Designing a minibinder for Brachyspira bacteriohemerythrin

The surface our binder covers on Brachyspira bacteriohemerythrin is mostly helical. It takes in the target's N-terminus, a patch of tyrosine and isoleucine, and a helix near the C-terminus that mixes polar, charged and hydrophobic side chains.

Here is the target: MDWSESYNTNNEHIDEQHKKLLNFINDIYSAIYEEDEDRVKNVFNMTLDYTKYHFADEEKLQKENADRYKKIKEHFEQHRSFENLVSKKISELNTSNNWKNTALDMANILSKWLIQHIGVWDKEFVKIAGI

And here is our 92-residue starting binder: NKKKLKKLYKKFKKILKRLEKLTAGSESQDYIDLGNIASDAKFDLGNLDIDSPEFKQIMDIYLLNLIIRTKHIDKKINKELKQIHKDLKKVQ

Co-folded model of the target and the binder:
Amino acid sequence: MDWSESYNTNNEHIDEQHKKLLNFINDIYSAIYEEDEDRVKNVFNMTLDYTKYHFADEEKLQKENADRYKKIKEHFEQHRSFENLVSKKISELNTSNNWKNTALDMANILSKWLIQHIGVWDKEFVKIAGI
Amino acid sequence: NKKKLKKLYKKFKKILKRLEKLTAGSESQDYIDLGNIASDAKFDLGNLDIDSPEFKQIMDIYLLNLIIRTKHIDKKINKELKQIHKDLKKVQ
Repeated sequence: MDWSESYNTNNEHIDEQHKKLLNFINDIYSAIYEEDEDRVKNVFNMTLDYTKYHFADEEKLQKENADRYKKIKEHFEQHRSFENLVSKKISELNTSNNWKNTALDMANILSKWLIQHIGVWDKEFVKIAGI
Repeated sequence: NKKKLKKLYKKFKKILKRLEKLTAGSESQDYIDLGNIASDAKFDLGNLDIDSPEFKQIMDIYLLNLIIRTKHIDKKINKELKQIHKDLKKVQ
């Protein structure tokens, strides 16, 4: 998956973190294609860890701009829902008899969520906050 | 580039129909899952505006998934999907 200009929030810090998330997703697909189960599990865990870091950093920026950005509660709920989904899927991956199909399902969900979230929610936040 | 995307999407839709036929009535979980992904791709892309910025990216996601799933199931379809994927990366 290649970076698209449609993902640009025009905030350099946020865009760099989103590019790192896209790189993690590409590593997941590469590891699944190579049938490297241990690498798949490691990259998913690293992706979750970086996602939590990114959401915490972004949420700090959202709180600092609460005078302008009024969707903070709903935006945080999306972040928590996604973190919980990924954690649950990693647990399923660790216990699955068919790790490759489980990992592909997880990768598809993660990729679609990321594109929809950064393209709608994060762009709106940056625009409204003026940052 | 719009014409290129429409042409690639037309080729992809034909492959999705072939995958649905290939997997129909199978008892193999790998074939069932492949057929379900092919149907999901048809539905999701069919409900998106081809001119939307999401269309190419959602198509790319399904291509990656189907390339991996077909690697050991159908060599001909796998090669066709890889070619569409390569050509899709050139659209922009």

Every structure and binding effect here is computed, not measured.

The binder's third helix supplies most of the interface. Its I61 sits among target M1, N108, S111, K112 and I115, while its I68 lies against target I32, Y33 and L104. Each variant is made from the best design so far, the parent, and compared with it. Mutations are always in the binder, and I label target residues as such.

We begin with I58Y+D60E, predicted to be affinity-enhancing. On helix 3, I58 only grazes target K112, whereas tyrosine rests against that lysine and hydrogen bonds to target Q116. E60 still touches target M1, and binder K89 gains a salt bridge to target D2. The tyrosine's reach plausibly helps, though either mutation could contribute. This becomes the parent.

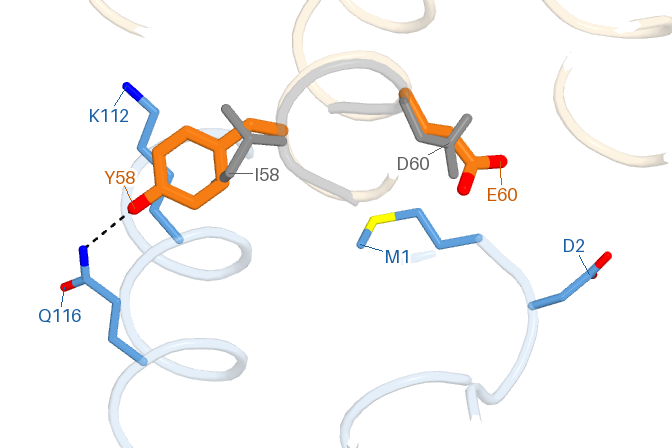
I58Y+D60E near target M1, D2, K112 and Q116, with old side chains gray, new ones orange and target residues blue. These views use one predicted model apiece and draw its polar contacts as dashes; the text counts only contacts that most of the models share.

Swapping in Q29N+L64E+R69L is expected to leave a weaker binder. Leucine at 69 keeps contact with target L104 but loses arginine's hydrogen bond to target N101 and salt bridge to target D105. E64 loses target M1 and puts a charge against target Y29, which probably suits a hydrophobic neighbour better. We keep the parent.

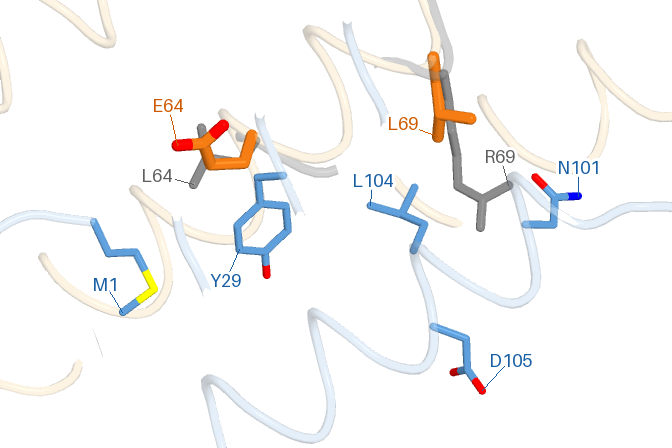
L64E+R69L with target M1, Y29, N101, L104 and D105.

For Y58R+R69K, the prediction leaves affinity about as it is, and the parent stays. R58 loses the tyrosine's contacts, and K69 retains only the hydrogen bond to target N101. Binder I67 picks up target Y33, but the contacts don't really explain why the losses cost so little.

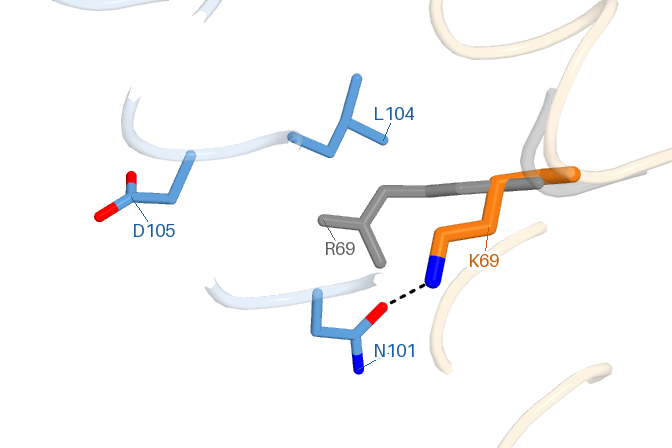
R69K beside target N101, L104 and D105.

E60L+Y62D is computed to be strongly affinity-reducing, and we drop it. L60 lets go of target M1. Y62 both lies against target K112 and hydrogen bonds to it; aspartate offers a salt bridge instead, while binder D44 loses its own bridge to that lysine. Charge pairing may be a poor substitute for the ring.

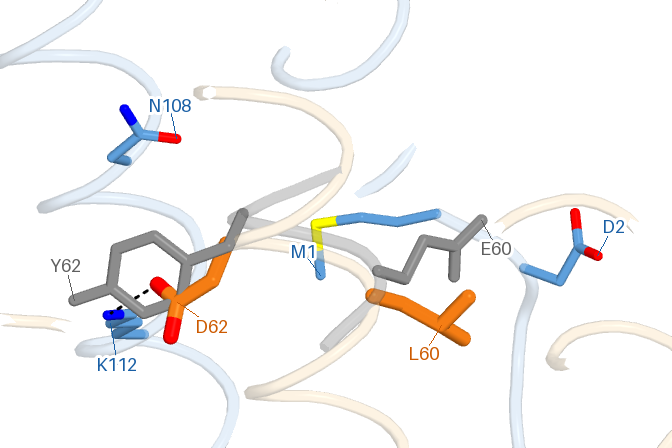
E60L+Y62D with target M1, D2, N108 and K112.

Introducing Y31R+D33N on helix 2 gives a stronger predicted binder. Residue 33 already touches target N101, and as asparagine it adds a hydrogen bond, perhaps because an amide can donate as well as accept. Residue 31 has no lasting target contact either way, though it could act indirectly. Both carry forward.

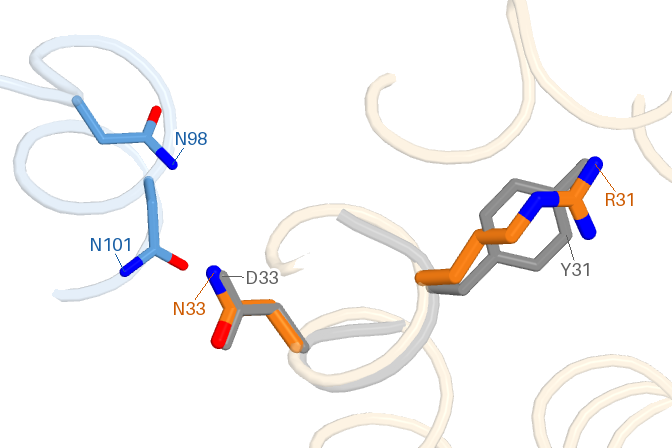
Y31R+D33N with target N98 and N101.

With I37M+E54L+M59I, modelled affinity improves. E54 hardly reaches target I115, but leucine settles against target I115 and Q116, and binder Y58 and I61 also close onto that isoleucine. M37 only skims the target, and residue 59 stays out of contact. A hydrophobic cluster around target I115 is the likeliest explanation. This is our new parent.

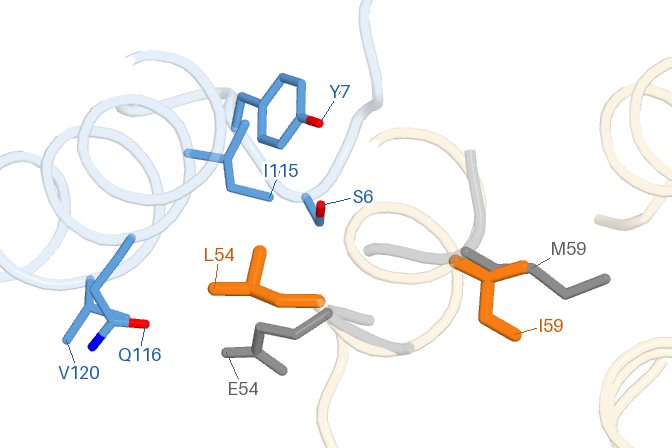
E54L+M59I with target S6, Y7, I115, Q116 and V120.

The prediction for Y58R+R69E is sharply affinity-reducing. R58 trades packing against target K112 and I115 for a positive charge near that lysine. E69 loses the bonds to target N101 and D105, bringing an acid to an already acidic spot. Since Y58R was tolerated in an earlier parent, I suspect the charge reversal at 69, or the combination. Neither is kept.

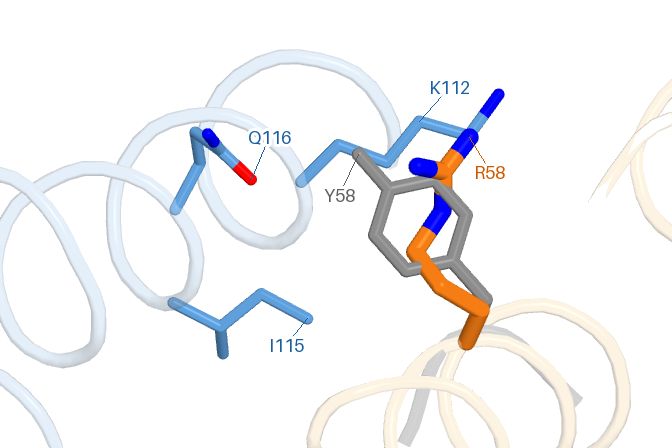
Y58R near target K112, I115 and Q116.

Putting in Q29N+K71E is expected to leave an equally good binder, so the parent stands. Residue 29 remains marginal. E71 still lies against target Y33 and hydrogen bonds to it, though no longer to its backbone, while binder H72 loses its bond to target E35. Position 71 seems to accept either charge.

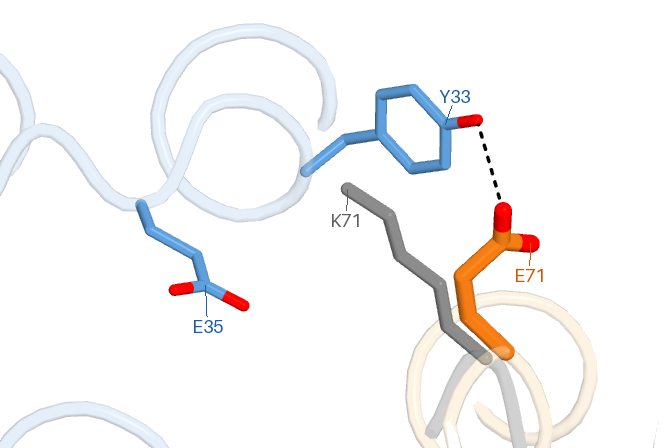
K71E beside target Y33 and E35.

Q57R+N65S greatly weakens predicted affinity and is discarded. Arginine keeps glutamine's contacts with target S4, Y7 and I115. The shorter S65 loses its packing and backbone hydrogen bond with target L104. Meanwhile, binder I61 slips off target I115, and binder E60 comes near the like-charged target D2. The helix may be seated less well, through either mutation.

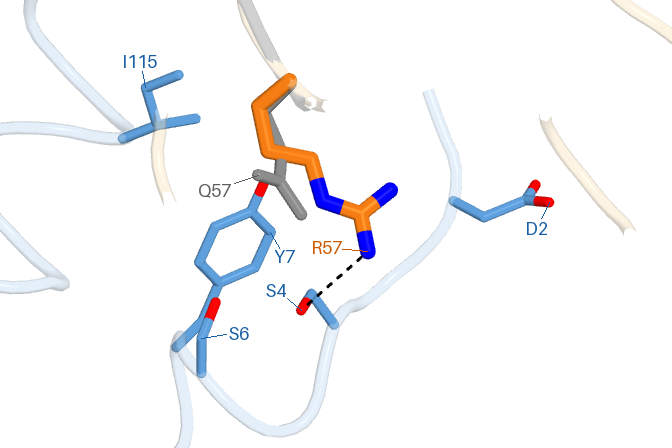
Q57R among target D2, S4, S6, Y7 and I115.

E60A+I61V+R69M comes out as affinity-reducing in the prediction. A60 loses target M1, the smaller V61 no longer reaches target K112 and I115, and M69 cannot make arginine's polar bonds. With all three giving something up, we cannot single one out. The parent remains.

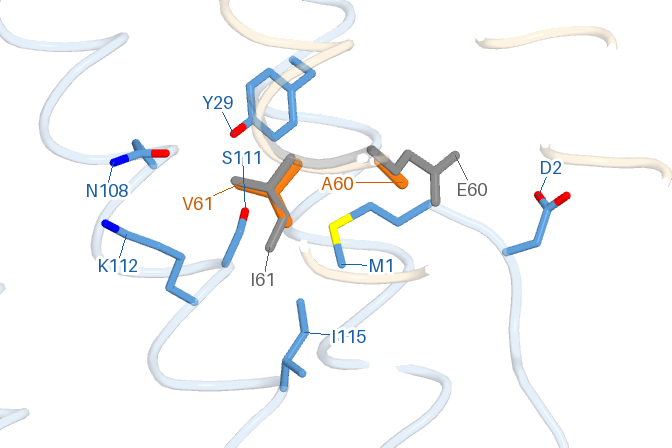
E60A+I61V with target M1, N108, S111, K112 and I115.

Swapping in R69K+K71D gives a weaker predicted binder, which we set aside. Here lysine preserves all of arginine's contacts, but D71 loses target Y33, and binder N33 and N65 lose their bonds to target N101 and L104. Since glutamate was tolerated at 71, aspartate may simply be too short.

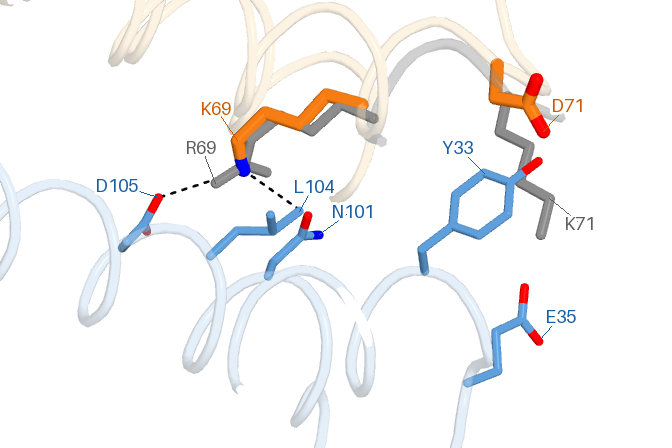
R69K+K71D with target Y33, E35, N101, L104 and D105.

With M37L+Q57R+Y62F, computed affinity falls steeply, and the parent stays. L37 remains peripheral and R57 keeps the same partners. F62 still lies against target K112 but lacks the hydroxyl for a hydrogen bond, and binder K89 loses its bridge to target D2. These modest changes don't fully explain the fall, though both Q57R variants so far fare badly.

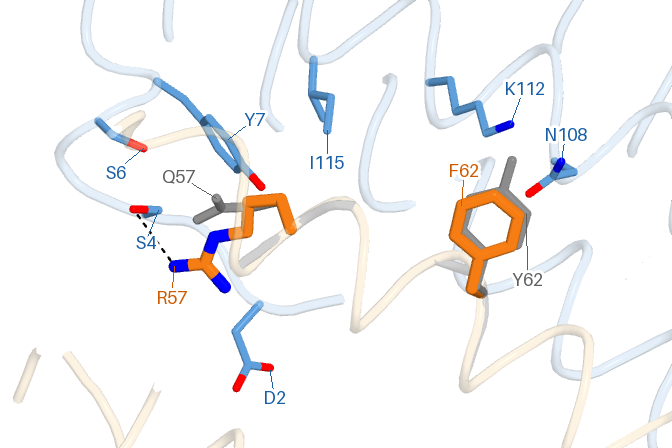
Q57R+Y62F with target S4, Y7, N108, K112 and I115.

M37F+D44E is modelled as affinity-neutral and is not adopted. Phenylalanine makes fuller contact with target N108, and glutamate preserves the salt bridge to target K112. However, binder L54 loses target Q116 and binder Q57 loses target I115, so gains and losses may cancel.

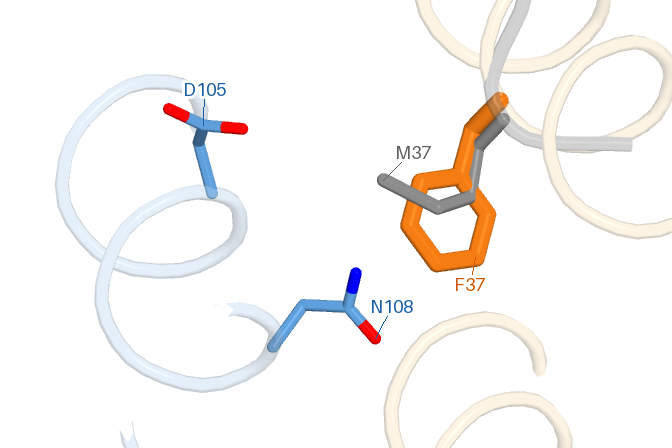
M37F beside target D105 and N108.

Substituting D44G+Q57G is predicted to leave about as good a binder, and we stay with the parent. Glycine at 44 removes the salt bridge to target K112. At 57 it gives up the hydrogen bond to target S4 and most of the packing. New contacts from binder P53 to target S6 and binder L54 to target Y7 may compensate.

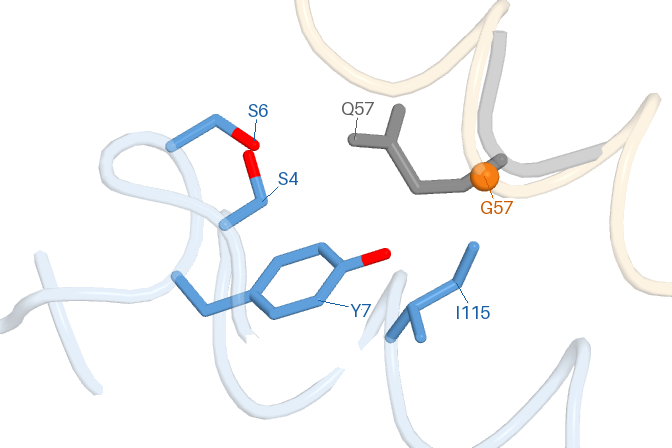
Q57G near target S4, S6, Y7 and I115.

N33D+M37R+Y58I lowers predicted affinity. Two of these restore starting residues: D33 loses the hydrogen bond to target N101, and I58 only brushes target K112 and I115. R37 gains a salt bridge to target D105, apparently not enough to offset the rest. The variant is dropped.

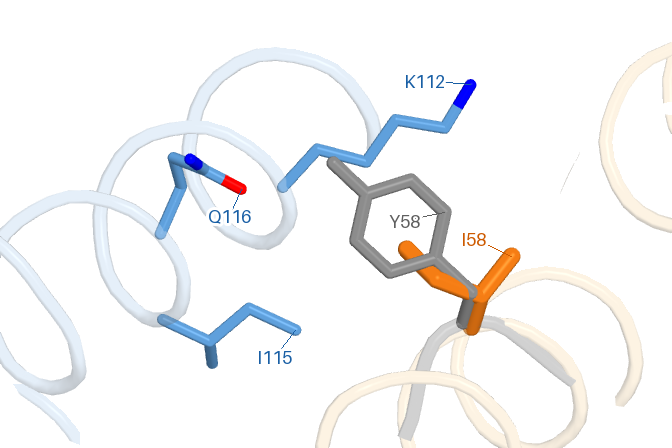
Y58I with target K112, I115 and Q116.

The computed verdict on R69M+H72N is affinity-neutral, leaving the parent in place. M69 keeps target L104 but loses the bonds to target N101 and D105, and N72, in a loop, loses the bond to target E35. Binder N65 finds new contacts with target Y29 and N108. The lost polar bonds thus look dispensable, at least here.

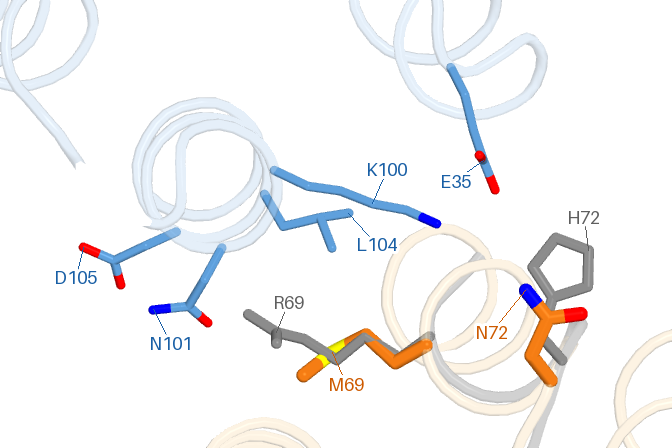
R69M+H72N with target E35, K100, N101, L104 and D105.

Bringing in Y62L+K71V+K82F is expected to make a weaker binder. L62 scarcely reaches target K112, which tyrosine held with both ring and hydroxyl. V71 touches target Y33 without the backbone hydrogen bond, and F82, on helix 4, loses a faint contact there. The losses at 62 and 71 are plausible causes.

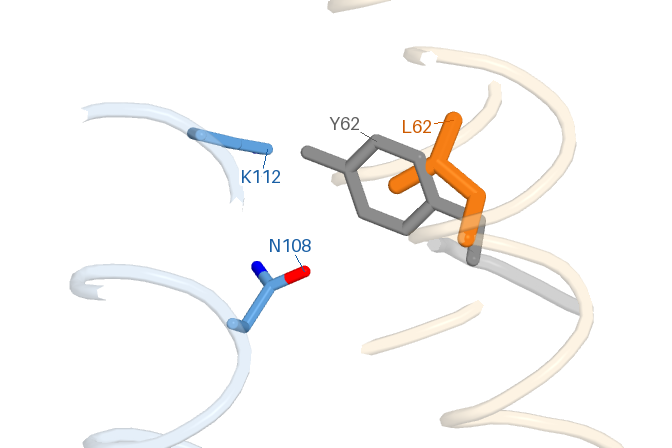
Y62L beside target N108 and K112.

The best design therefore carries Y31R+D33N+I37M+E54L+I58Y+M59I+D60E, and is predicted to bind far better than the start.

Its sequence is: NKKKLKKLYKKFKKILKRLEKLTAGSESQDRINLGNMASDAKFDLGNLDIDSPLFKQYIEIYLLNLIIRTKHIDKKINKELKQIHKDLKKVQ

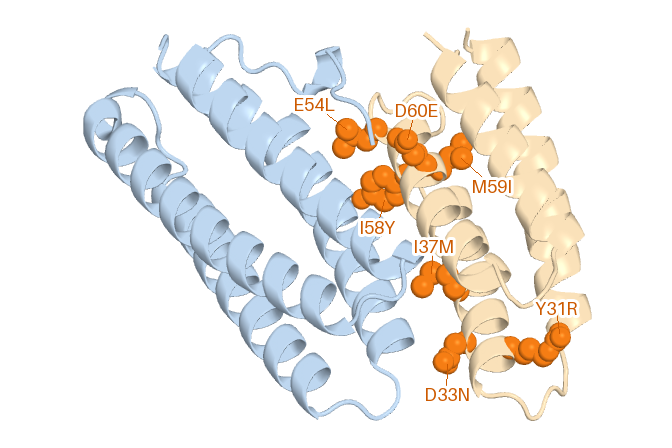
The final complex, with the target pale blue, the binder pale orange and side chains that differ from the start as orange spheres.

So what does this target want? Because the mutations come in groups, each preference is an inference. The predictions favor a hydrophobic face on helix 3, with L54, Y58 and I61 gathered around target I115, L64 against target M1 and Y29, and I68 against target Y29, I32, Y33 and L104. They favor tyrosine at 62 against target K112, since every variant replacing it does worse. Around that core, they favor asparagine at 33 for target N101 and at 65 for target L104, glutamate at 60 against target M1, and a long polar side chain at 71 for target Y33.

They are more forgiving at 37, 44 and 72, and at 69, where lysine or methionine can stand in for arginine in some combinations. They argue against arginine at 57, acids at 64 or 69, and shorter side chains at 61, 65 or 71, and they give no support to trading a well-packed tyrosine for a new salt bridge.